Researcher: The surface in question belongs to a bacterial type II toxin-antitoxin system HicA family toxin. It spans several strands, their neighbouring loops and an adjoining helical face, and the binder is a nanobody.

The target sequence is: MPLAFRDLKEEVEAEGYSLEMTSKGHYWVITPSGGKLITFAVNHKQNSRGEVFDSYVSKVRKAIREDQRKEELV

The starting nanobody is: QVQLVESGGGSVQAGGSLRLSCAASGRTSDLKAMAWFRQAPGKERENVAVIDFRFGDTYYAESVKGRFTISRDNAKNTVYLQMNSLKPEDTAVYYCAAAKGITLVLPDADEYDYWGQGTQVTVSS

Predicted starting complex, target first:
Amino acid sequence: MPLAFRDLKEEVEAEGYSLEMTSKGHYWVITPSGGKLITFAVNHKQNSRGEVFDSYVSKVRKAIREDQRKEELV
Amino acid sequence: QVQLVESGGGSVQAGGSLRLSCAASGRTSDLKAMAWFRQAPGKERENVAVIDFRFGDTYYAESVKGRFTISRDNAKNTVYLQMNSLKPEDTAVYYCAAAKGITLVLPDADEYDYWGQGTQVTVSS
């Protein structure tokens, strides 16, 4: 089930990460330290405000969890 | 830091095949994706294929789907581009690129951190 872009953005930002848009409307998830973590695409189909397909959502969430776990092990 | 060296370019007749290699050296543990771009005379550089190291996903430009395959050999820090059913339109300088972030789409060239110097591929009719 795709997720609204706004909801994913809020989820990512709530964890202390940020988004940077690329020239083609894709996004980088940026770590709190400023590093590039993972890309994802936004689908603007049929006047929607943008959706993110499930495959991207799951990979973004996994990348964030792994990044947070790395910080905990320090 | 990271150096990328392409090889395997050359001339081939239409319908033929070539295999490009890109060997990475230096701090290769920081790399999360590698890609192939190409640039034909008078055209802008275009992303042809990407392989993501974290999830193993591959992405291709529509113009090459079904004909080109990107793959990786972790033991040698090398990625390959197998190019089958080549057309004169595939004639270009092919560049290897690498990124520190997990790259799940075909992003533009400005999203890549490291570049090779390129290898010429010429396809004659």
């Amino acid at each position: 089930m795709p997720l609204a872009f706004r909801d994913l953005k809020e989820e990512v930002e709530a964890e202390g990460y940020s988004l940077e848009m690329t020239s083609k409307g894709h996004y980088w998830v940026i770590t709190p330290s400023g590093g590039k973590l993972i890309t994802f695409a936004v689908n603007h189909k049929q006047n929607s405000r943008g959706e993110v397909f499930d495959s991207y959502v799951s990979k973004v969430r996994k990348a964030i969890r792994e990044d947070q776990r790395k910080e905990e092990l320090v | 830091q990271v150096q990328l060296v392409e090889s395997g370019g050359g001339s081939v007749q239409a319908g033929g095949s070539l295999r490009l290699s890109c060997a990475a050296s230096g701090r290769t543990s920081d790399l999360k994706a590698m890609a192939w771009f190409r640039q034909a005379p008078g055209k802008e550089r275009e992303n042809v294929a990407v392989i993501d190291f974290r999830f193993g996903d591959t992405y291709y430009a529509e113009s090459v789907k079904g004909r080109f395959t990107i793959s990786r050999d972790n033991a040698k820090n090398t990625v390959y581009l197998q190019m089958n059913s080549l057309k004169p339109e595939d004639t270009a300088v092919y560049y290897c690129a690498a990124a520190k972030g997990i790259t799940l789409v075909l992003p533009d060239a400005d999203e890549y951190d490291y570049w090779g110097q390129g290898t010429q591929v010429t396809v004659s009719s």

Modeller: All structures and outcomes here are model predictions, and none is an experimental measurement. Numbering runs sequentially along each chain, without an antibody scheme. Each variant is compared with the template, the best design so far. Initially that is the starting nanobody, which has no reliable pose on the target.

Researcher: What do Leu104Phe and Asp108Val do in the binder's CDR3?

Modeller: The variant ranks lower. An aromatic ring and the loss of a charge make the loop more hydrophobic, but the pose stays uncertain, so contacts cannot explain the drop.

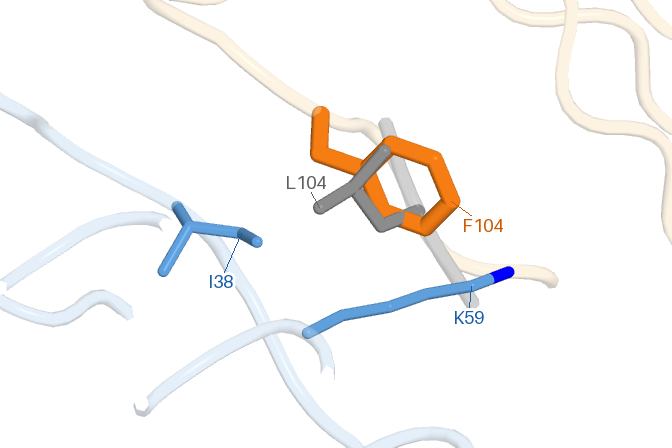
Leu104Phe near target Ile38 and Lys59, with the old binder laid onto the new pose; old side chains are gray, new ones orange and target residues blue. The close-ups each come from a single predicted structure, whose polar contacts are dashed; only those that persist from model to model count as bonds in the text.

Researcher: And Ile102Asp with Leu104Tyr, in the same loop?

Modeller: Predicted binding is reduced. Two aliphatic side chains give way to an acid and a phenol, again with no dependable pose to interpret.

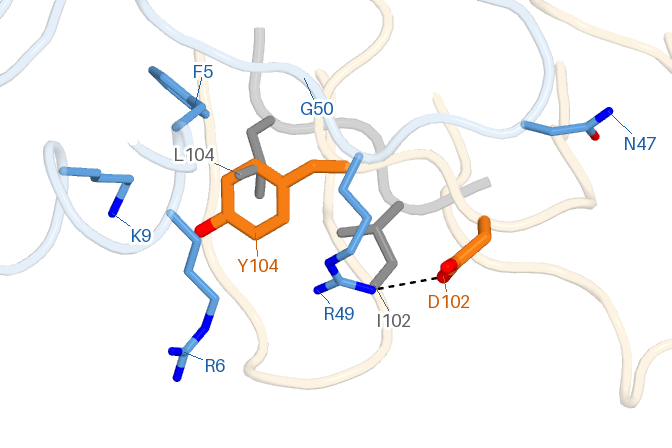
Ile102Asp and Leu104Tyr near target Phe5, Arg6 and Arg49, with the old binder laid onto the new pose.

Researcher: What about Phe55Val in CDR2 with Ile102Leu?

Modeller: This is expected to be a weaker binder. Both positions stay hydrophobic, one smaller and one differently branched, and the placement remains unresolved.

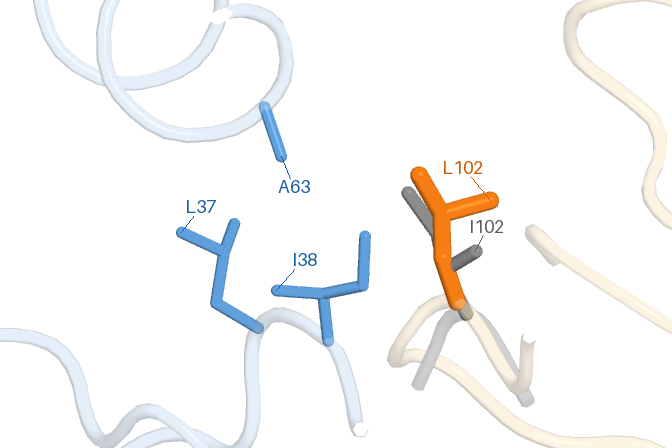
Ile102Leu with target Leu37, Ile38 and Ala63.

Researcher: How do Arg54Phe in CDR2 and Val105Phe in CDR3 fare?

Modeller: They are expected to enhance affinity greatly, and this variant becomes the template. A defined pose appears, with binder Phe54 resting against Lys62, Ala63 and Glu66 on the target's helix. A ring plausibly suits the alanine and the hydrocarbon stems of its charged neighbours, whereas arginine would bring positive charge near Lys62. Binder Phe105 makes no consistent contact here, but the mutations arrive together, so neither can take sole credit.

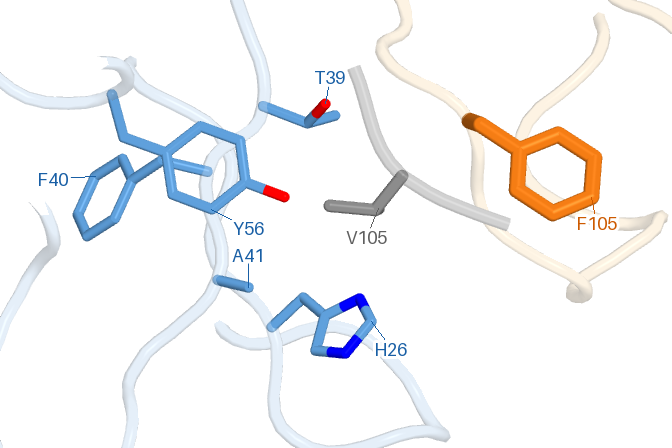
Val105Phe with target His26, Thr39, Phe40, Ala41 and Tyr56.

Researcher: What happens with Phe54Tyr and Tyr59Thr, both in CDR2?

Modeller: The pair is predicted to be damaging. Binder Tyr54 keeps the contact with target Glu66 but loses Lys62 and Ala63. Binder Tyr59 donates or accepts a hydrogen bond at target Lys59 in the template, and the shorter threonine apparently cannot reach it. Either loss could matter.

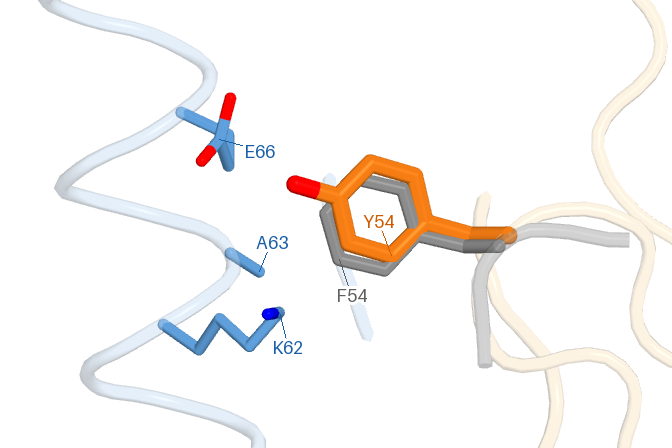
Phe54Tyr with target Lys62, Ala63 and Glu66.

Researcher: And Asp57Lys in CDR2 with Ile102Thr?

Modeller: Predicted binding is sharply reduced, and the pose becomes unreliable. In the template, binder Asp57 forms a salt bridge with target Lys59, so lysine would turn attraction into repulsion. Binder Ile102 lies against target Ile38 while its backbone hydrogen-bonds to the backbone of Leu37 and Thr39, much as strands pair in a sheet. Threonine could keep those bonds but offers less nonpolar surface.

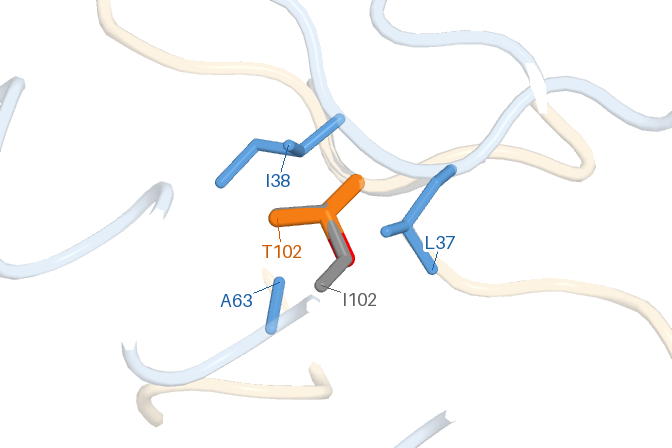
Ile102Thr with target Leu37, Ile38 and Ala63.

Researcher: How does Phe55Pro combine with Thr103Leu in CDR3?

Modeller: That variant ranks far lower and has no settled pose. Binder Phe55 normally covers target Ile38, Lys59 and Lys62, bridging strand and helix. Proline removes that ring and constrains the backbone. Binder Thr103 sits against target Trp28, where the longer leucine may fit poorly.

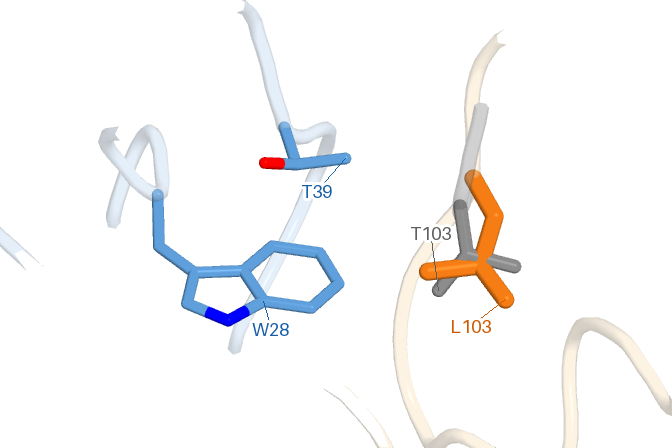
Thr103Leu with target Trp28 and Thr39.

Researcher: What about Gly101Trp and Thr103Trp in CDR3?

Modeller: They are predicted to be highly damaging, leaving the placement uncertain. Binder Gly101 only grazes target Trp28, Lys36 and Leu37, and Thr103 already meets Trp28. Such large rings probably crowd the stretch where the backbones pair.

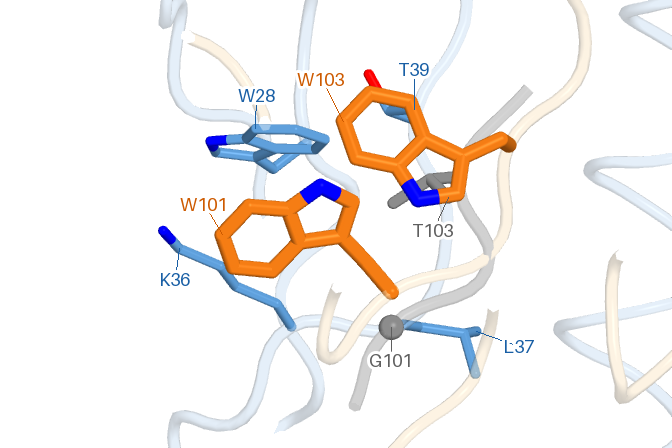
Gly101Trp and Thr103Trp with target Trp28, Lys36, Leu37 and Thr39.

Researcher: And Phe55Leu with Leu106Phe in CDR3?

Modeller: These are expected to reduce affinity. Binder Leu55 retains target Lys59 but gives up Ile38 and Lys62. Binder position 106 goes from no regular contact to brushing target His26, and Phe105 gains packing against target Tyr56. Those additions seem not to make up for the smaller footprint at 55.

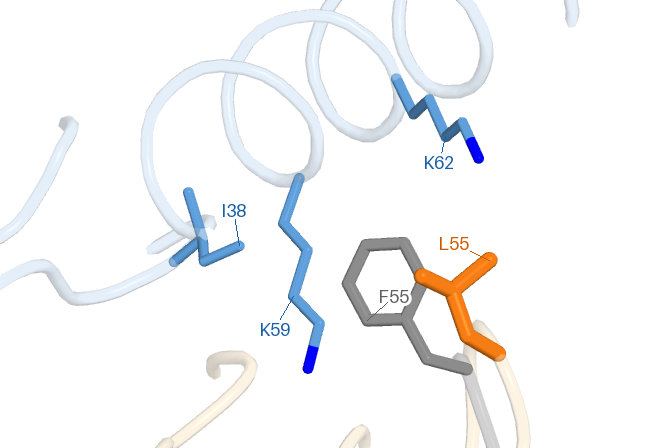
Phe55Leu with target Ile38, Lys59 and Lys62.

Researcher: What follows from Phe54Leu and Gly101Val?

Modeller: A weaker binder is expected. Binder Leu54 keeps target Ala63 and Glu66 but loses Lys62. Valine at 101 turns glycine's light touch into packing against target Lys36 and Ile38. Meanwhile binder Phe55 loses Ile38, and binder Asp110 loses its hydrogen bond to target Ser23. Filling space at one position may displace contacts elsewhere.

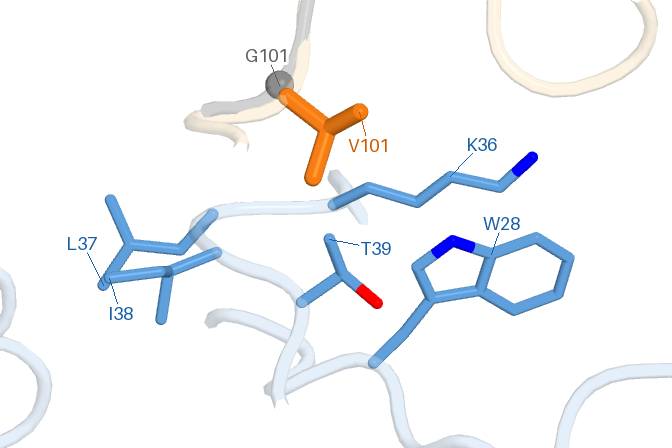
Gly101Val with target Trp28, Lys36, Leu37, Ile38 and Thr39.

Researcher: How do Ile102Tyr and Glu111Tyr do in CDR3?

Modeller: They rank much lower, with no trustworthy pose. Tyrosine adds bulk at the binder's backbone-pairing position beside target Ile38. It also removes the charge of binder Glu111, which lies lightly against target Thr22, Trp28 and Thr39. This variant cannot separate those effects.

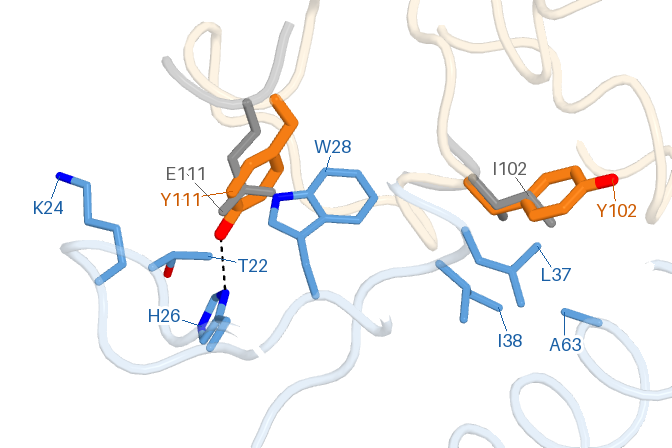
Ile102Tyr and Glu111Tyr with target Thr22, Trp28, Leu37 and Ile38.

Researcher: And Thr103Val with Asp108Pro, also in CDR3?

Modeller: Predicted binding is improved, and both mutations join the template. Valine has threonine's branched shape with a methyl replacing the hydroxyl, which should suit the ring of target Trp28. It keeps that contact and adds Thr39. Binder position 108 moves from target Lys24 to His26, and proline may stiffen the loop.

Elsewhere, binder Glu111 gains a hydrogen bond to target Thr22, and binder Asp113 a salt bridge with target Lys36. Binder Lys32 no longer sits near the like charge of target Lys70, though binder Phe55 loses its contact with Ile38.

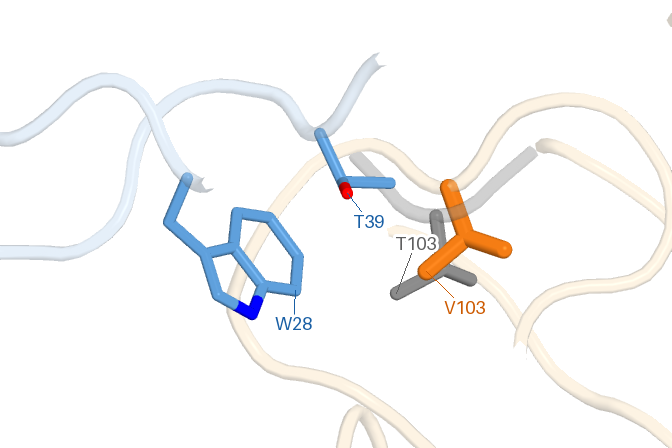
Thr103Val with target Trp28 and Thr39.

Researcher: What do Gly101Pro and Phe105Leu do?

Modeller: They are expected to reduce affinity substantially. Binder Pro101 presses more closely than glycine against target Trp28, Lys36 and Leu37, and Leu105 still meets target Tyr56, as phenylalanine does. Binder Leu104 even gains packing on target Phe40 and a backbone hydrogen bond to Thr39. However, binder Val103 loses Trp28 and Thr39, and Glu111 loses a hydrogen bond to Trp28. The loop's fit around that tryptophan may matter more than the added contacts.

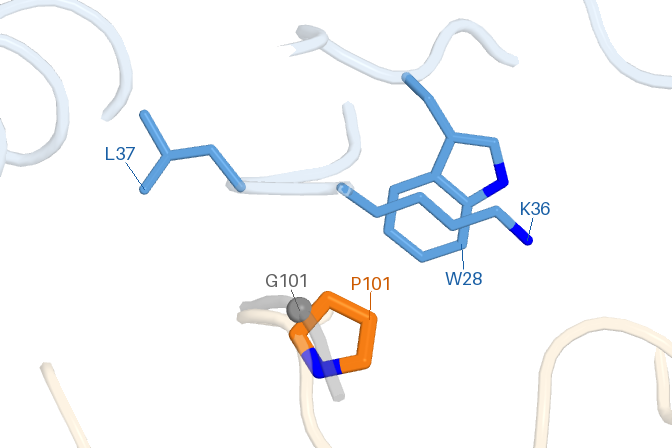
Gly101Pro with target Trp28, Lys36 and Leu37.

Researcher: What about Ile102Tyr together with Val103Thr?

Modeller: The variant ranks lower. Binder Tyr102 preserves the backbone pairing and the contact with target Ile38, so tyrosine here need not abolish the pose. Thr103 likewise keeps Trp28 and Thr39. Binder Phe54 trades target Ala63 for Lys62, and Glu111 shifts a hydrogen bond from Trp28 to His26. These exchanges do not clearly explain the decline.

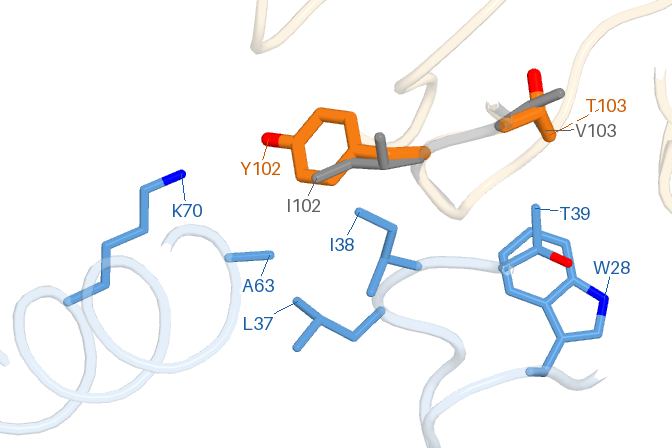
Ile102Tyr and Val103Thr with target Trp28, Leu37, Ile38 and Thr39.

Researcher: And Phe54Arg with Phe105Val, restoring the starting residues?

Modeller: A far weaker binder is expected, and the defined pose disappears. The template has binder Phe54 against target Ala63 and Glu66, and Phe105 against Tyr56. The pair still appears important with Val103 and Pro108 present, though each ring's share remains unknown.

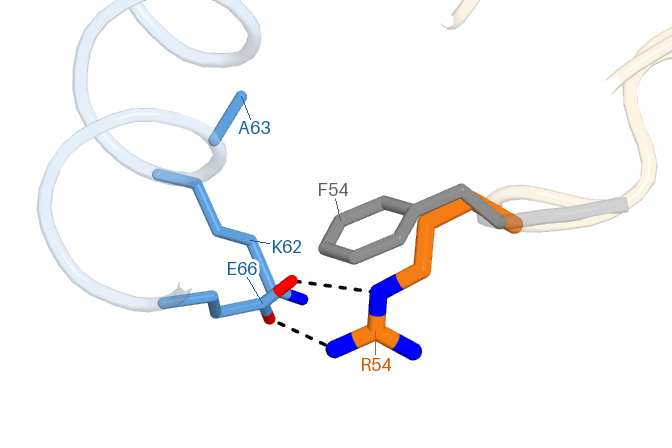
Phe54Arg with target Lys62, Ala63 and Glu66.

Researcher: How do Lys100Phe and Leu104Arg fare in CDR3?

Modeller: Predicted binding is greatly reduced, with no dependable placement. Binder Lys100 merely skims target Lys36, whereas Leu104 nestles among target Ile38, Tyr56 and Lys59. Arginine would put a positive charge in a largely nonpolar site beside a lysine. That is a plausible cause, although Phe100 could contribute.

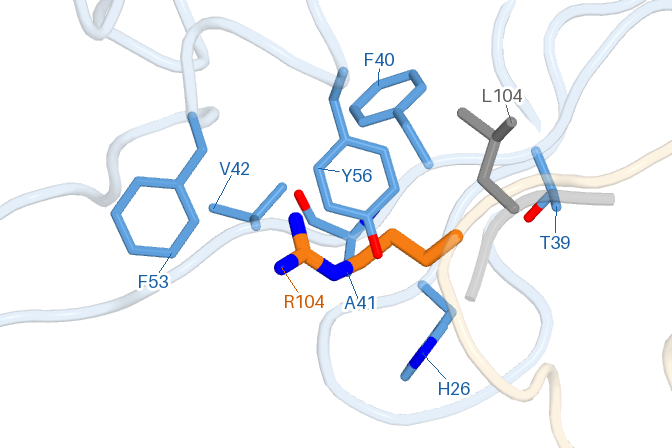
Leu104Arg near target Thr39, Phe40 and Tyr56, with the variant laid onto the earlier design's pose.

Researcher: What about Phe54His and Phe55Asp?

Modeller: They are predicted to be damaging. Binder His54 hydrogen-bonds to target Glu66 in place of packing against Ala63 and Glu66. Asp55 replaces packing against target Lys59 and Lys62 with salt bridges to them. Binder Asp110 gains contact with target Thr22, while binder Tyr59 loses its hydrogen bond to Lys59. Exposed polar pairs compete with water, so they may repay less than the rings they replace.

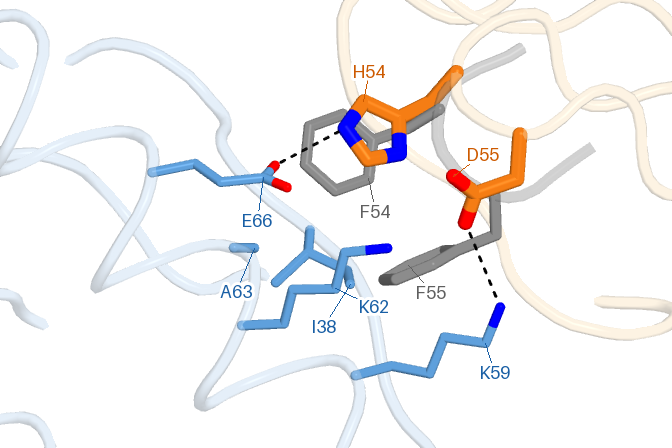
Phe54His and Phe55Asp with target Ile38, Lys59, Lys62, Ala63 and Glu66.

Researcher: And Asp30Ser in CDR1 with Pro107Leu in CDR3?

Modeller: This is expected to be a much stronger binder, and it becomes the template. Binder Pro107 just brushes target His26, whereas leucine lays a nonpolar side chain against Trp28. Binder Phe55 regains target Ile38, and Ile102 and Leu104 gain backbone hydrogen bonds to Thr39. In exchange, binder Tyr59 loses its bond to target Lys59, Val103 loses Thr39, and Pro108 loses His26. Position 30 has no lasting contact either way, so leucine is the likelier contributor, although it is not isolated.

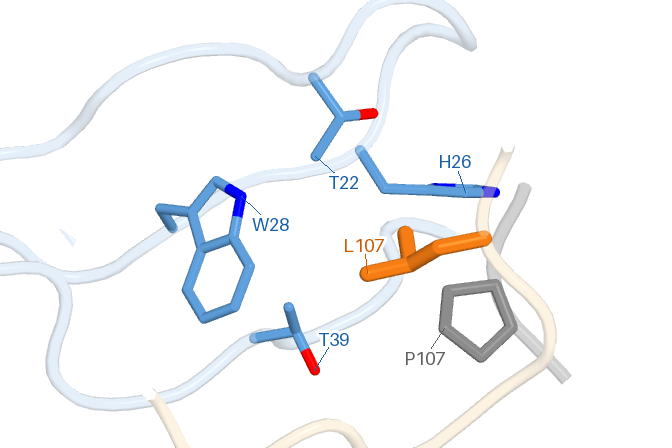
Pro107Leu with target Thr22, His26, Trp28 and Thr39.

Researcher: Which design is best overall?

Modeller: That last variant, carrying Asp30Ser, Arg54Phe, Thr103Val, Val105Phe, Pro107Leu and Asp108Pro. It ranks far higher than the start, and its predicted interface is confident.

Its sequence is: QVQLVESGGGSVQAGGSLRLSCAASGRTSSLKAMAWFRQAPGKERENVAVIDFFFGDTYYAESVKGRFTISRDNAKNTVYLQMNSLKPEDTAVYYCAAAKGIVLFLLPADEYDYWGQGTQVTVSS

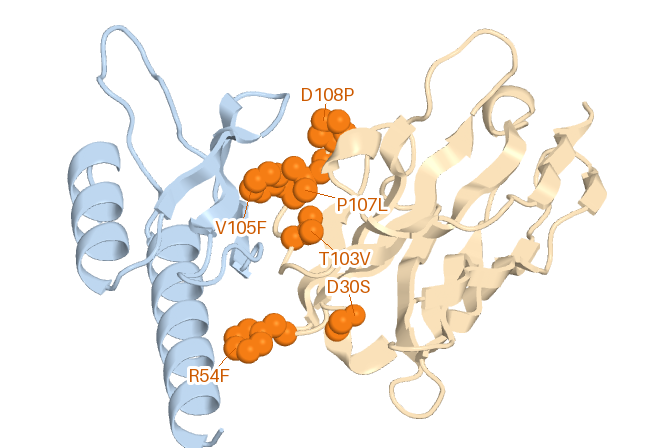
The final complex, with the target pale blue, the binder pale orange and side chains that differ from the start as orange spheres.

Researcher: What does this target want from a binder?

Modeller: The predictions favor hydrophobic coverage around a paired backbone. In CDR2, they favor phenylalanine at binder 54, against target Ala63 and Glu66, and at 55, across Ile38, Lys59 and Lys62. Beside these, binder Asp57 complements target Lys59.

In CDR3, binder Ile102 pairs with the backbone of target Leu37 and Thr39, and Leu104 occupies the site between Ile38, Tyr56 and Lys59. The aromatic Phe105 ends up against target His26, Thr39, Phe40, Ala41 and Tyr56. Compact Val103 and longer Leu107 cover target Trp28. The acidic binder Glu111 rests on target Thr22, hydrogen-bonds to Trp28 and forms a salt bridge with Lys36.

The predictions disfavor replacing Gly101, large side chains at 103, positive charge at 57 or 104, and smaller or more polar substitutes for the CDR2 phenylalanines, even ones that form salt bridges. Because every variant pairs two mutations, these preferences for individual positions remain inferences.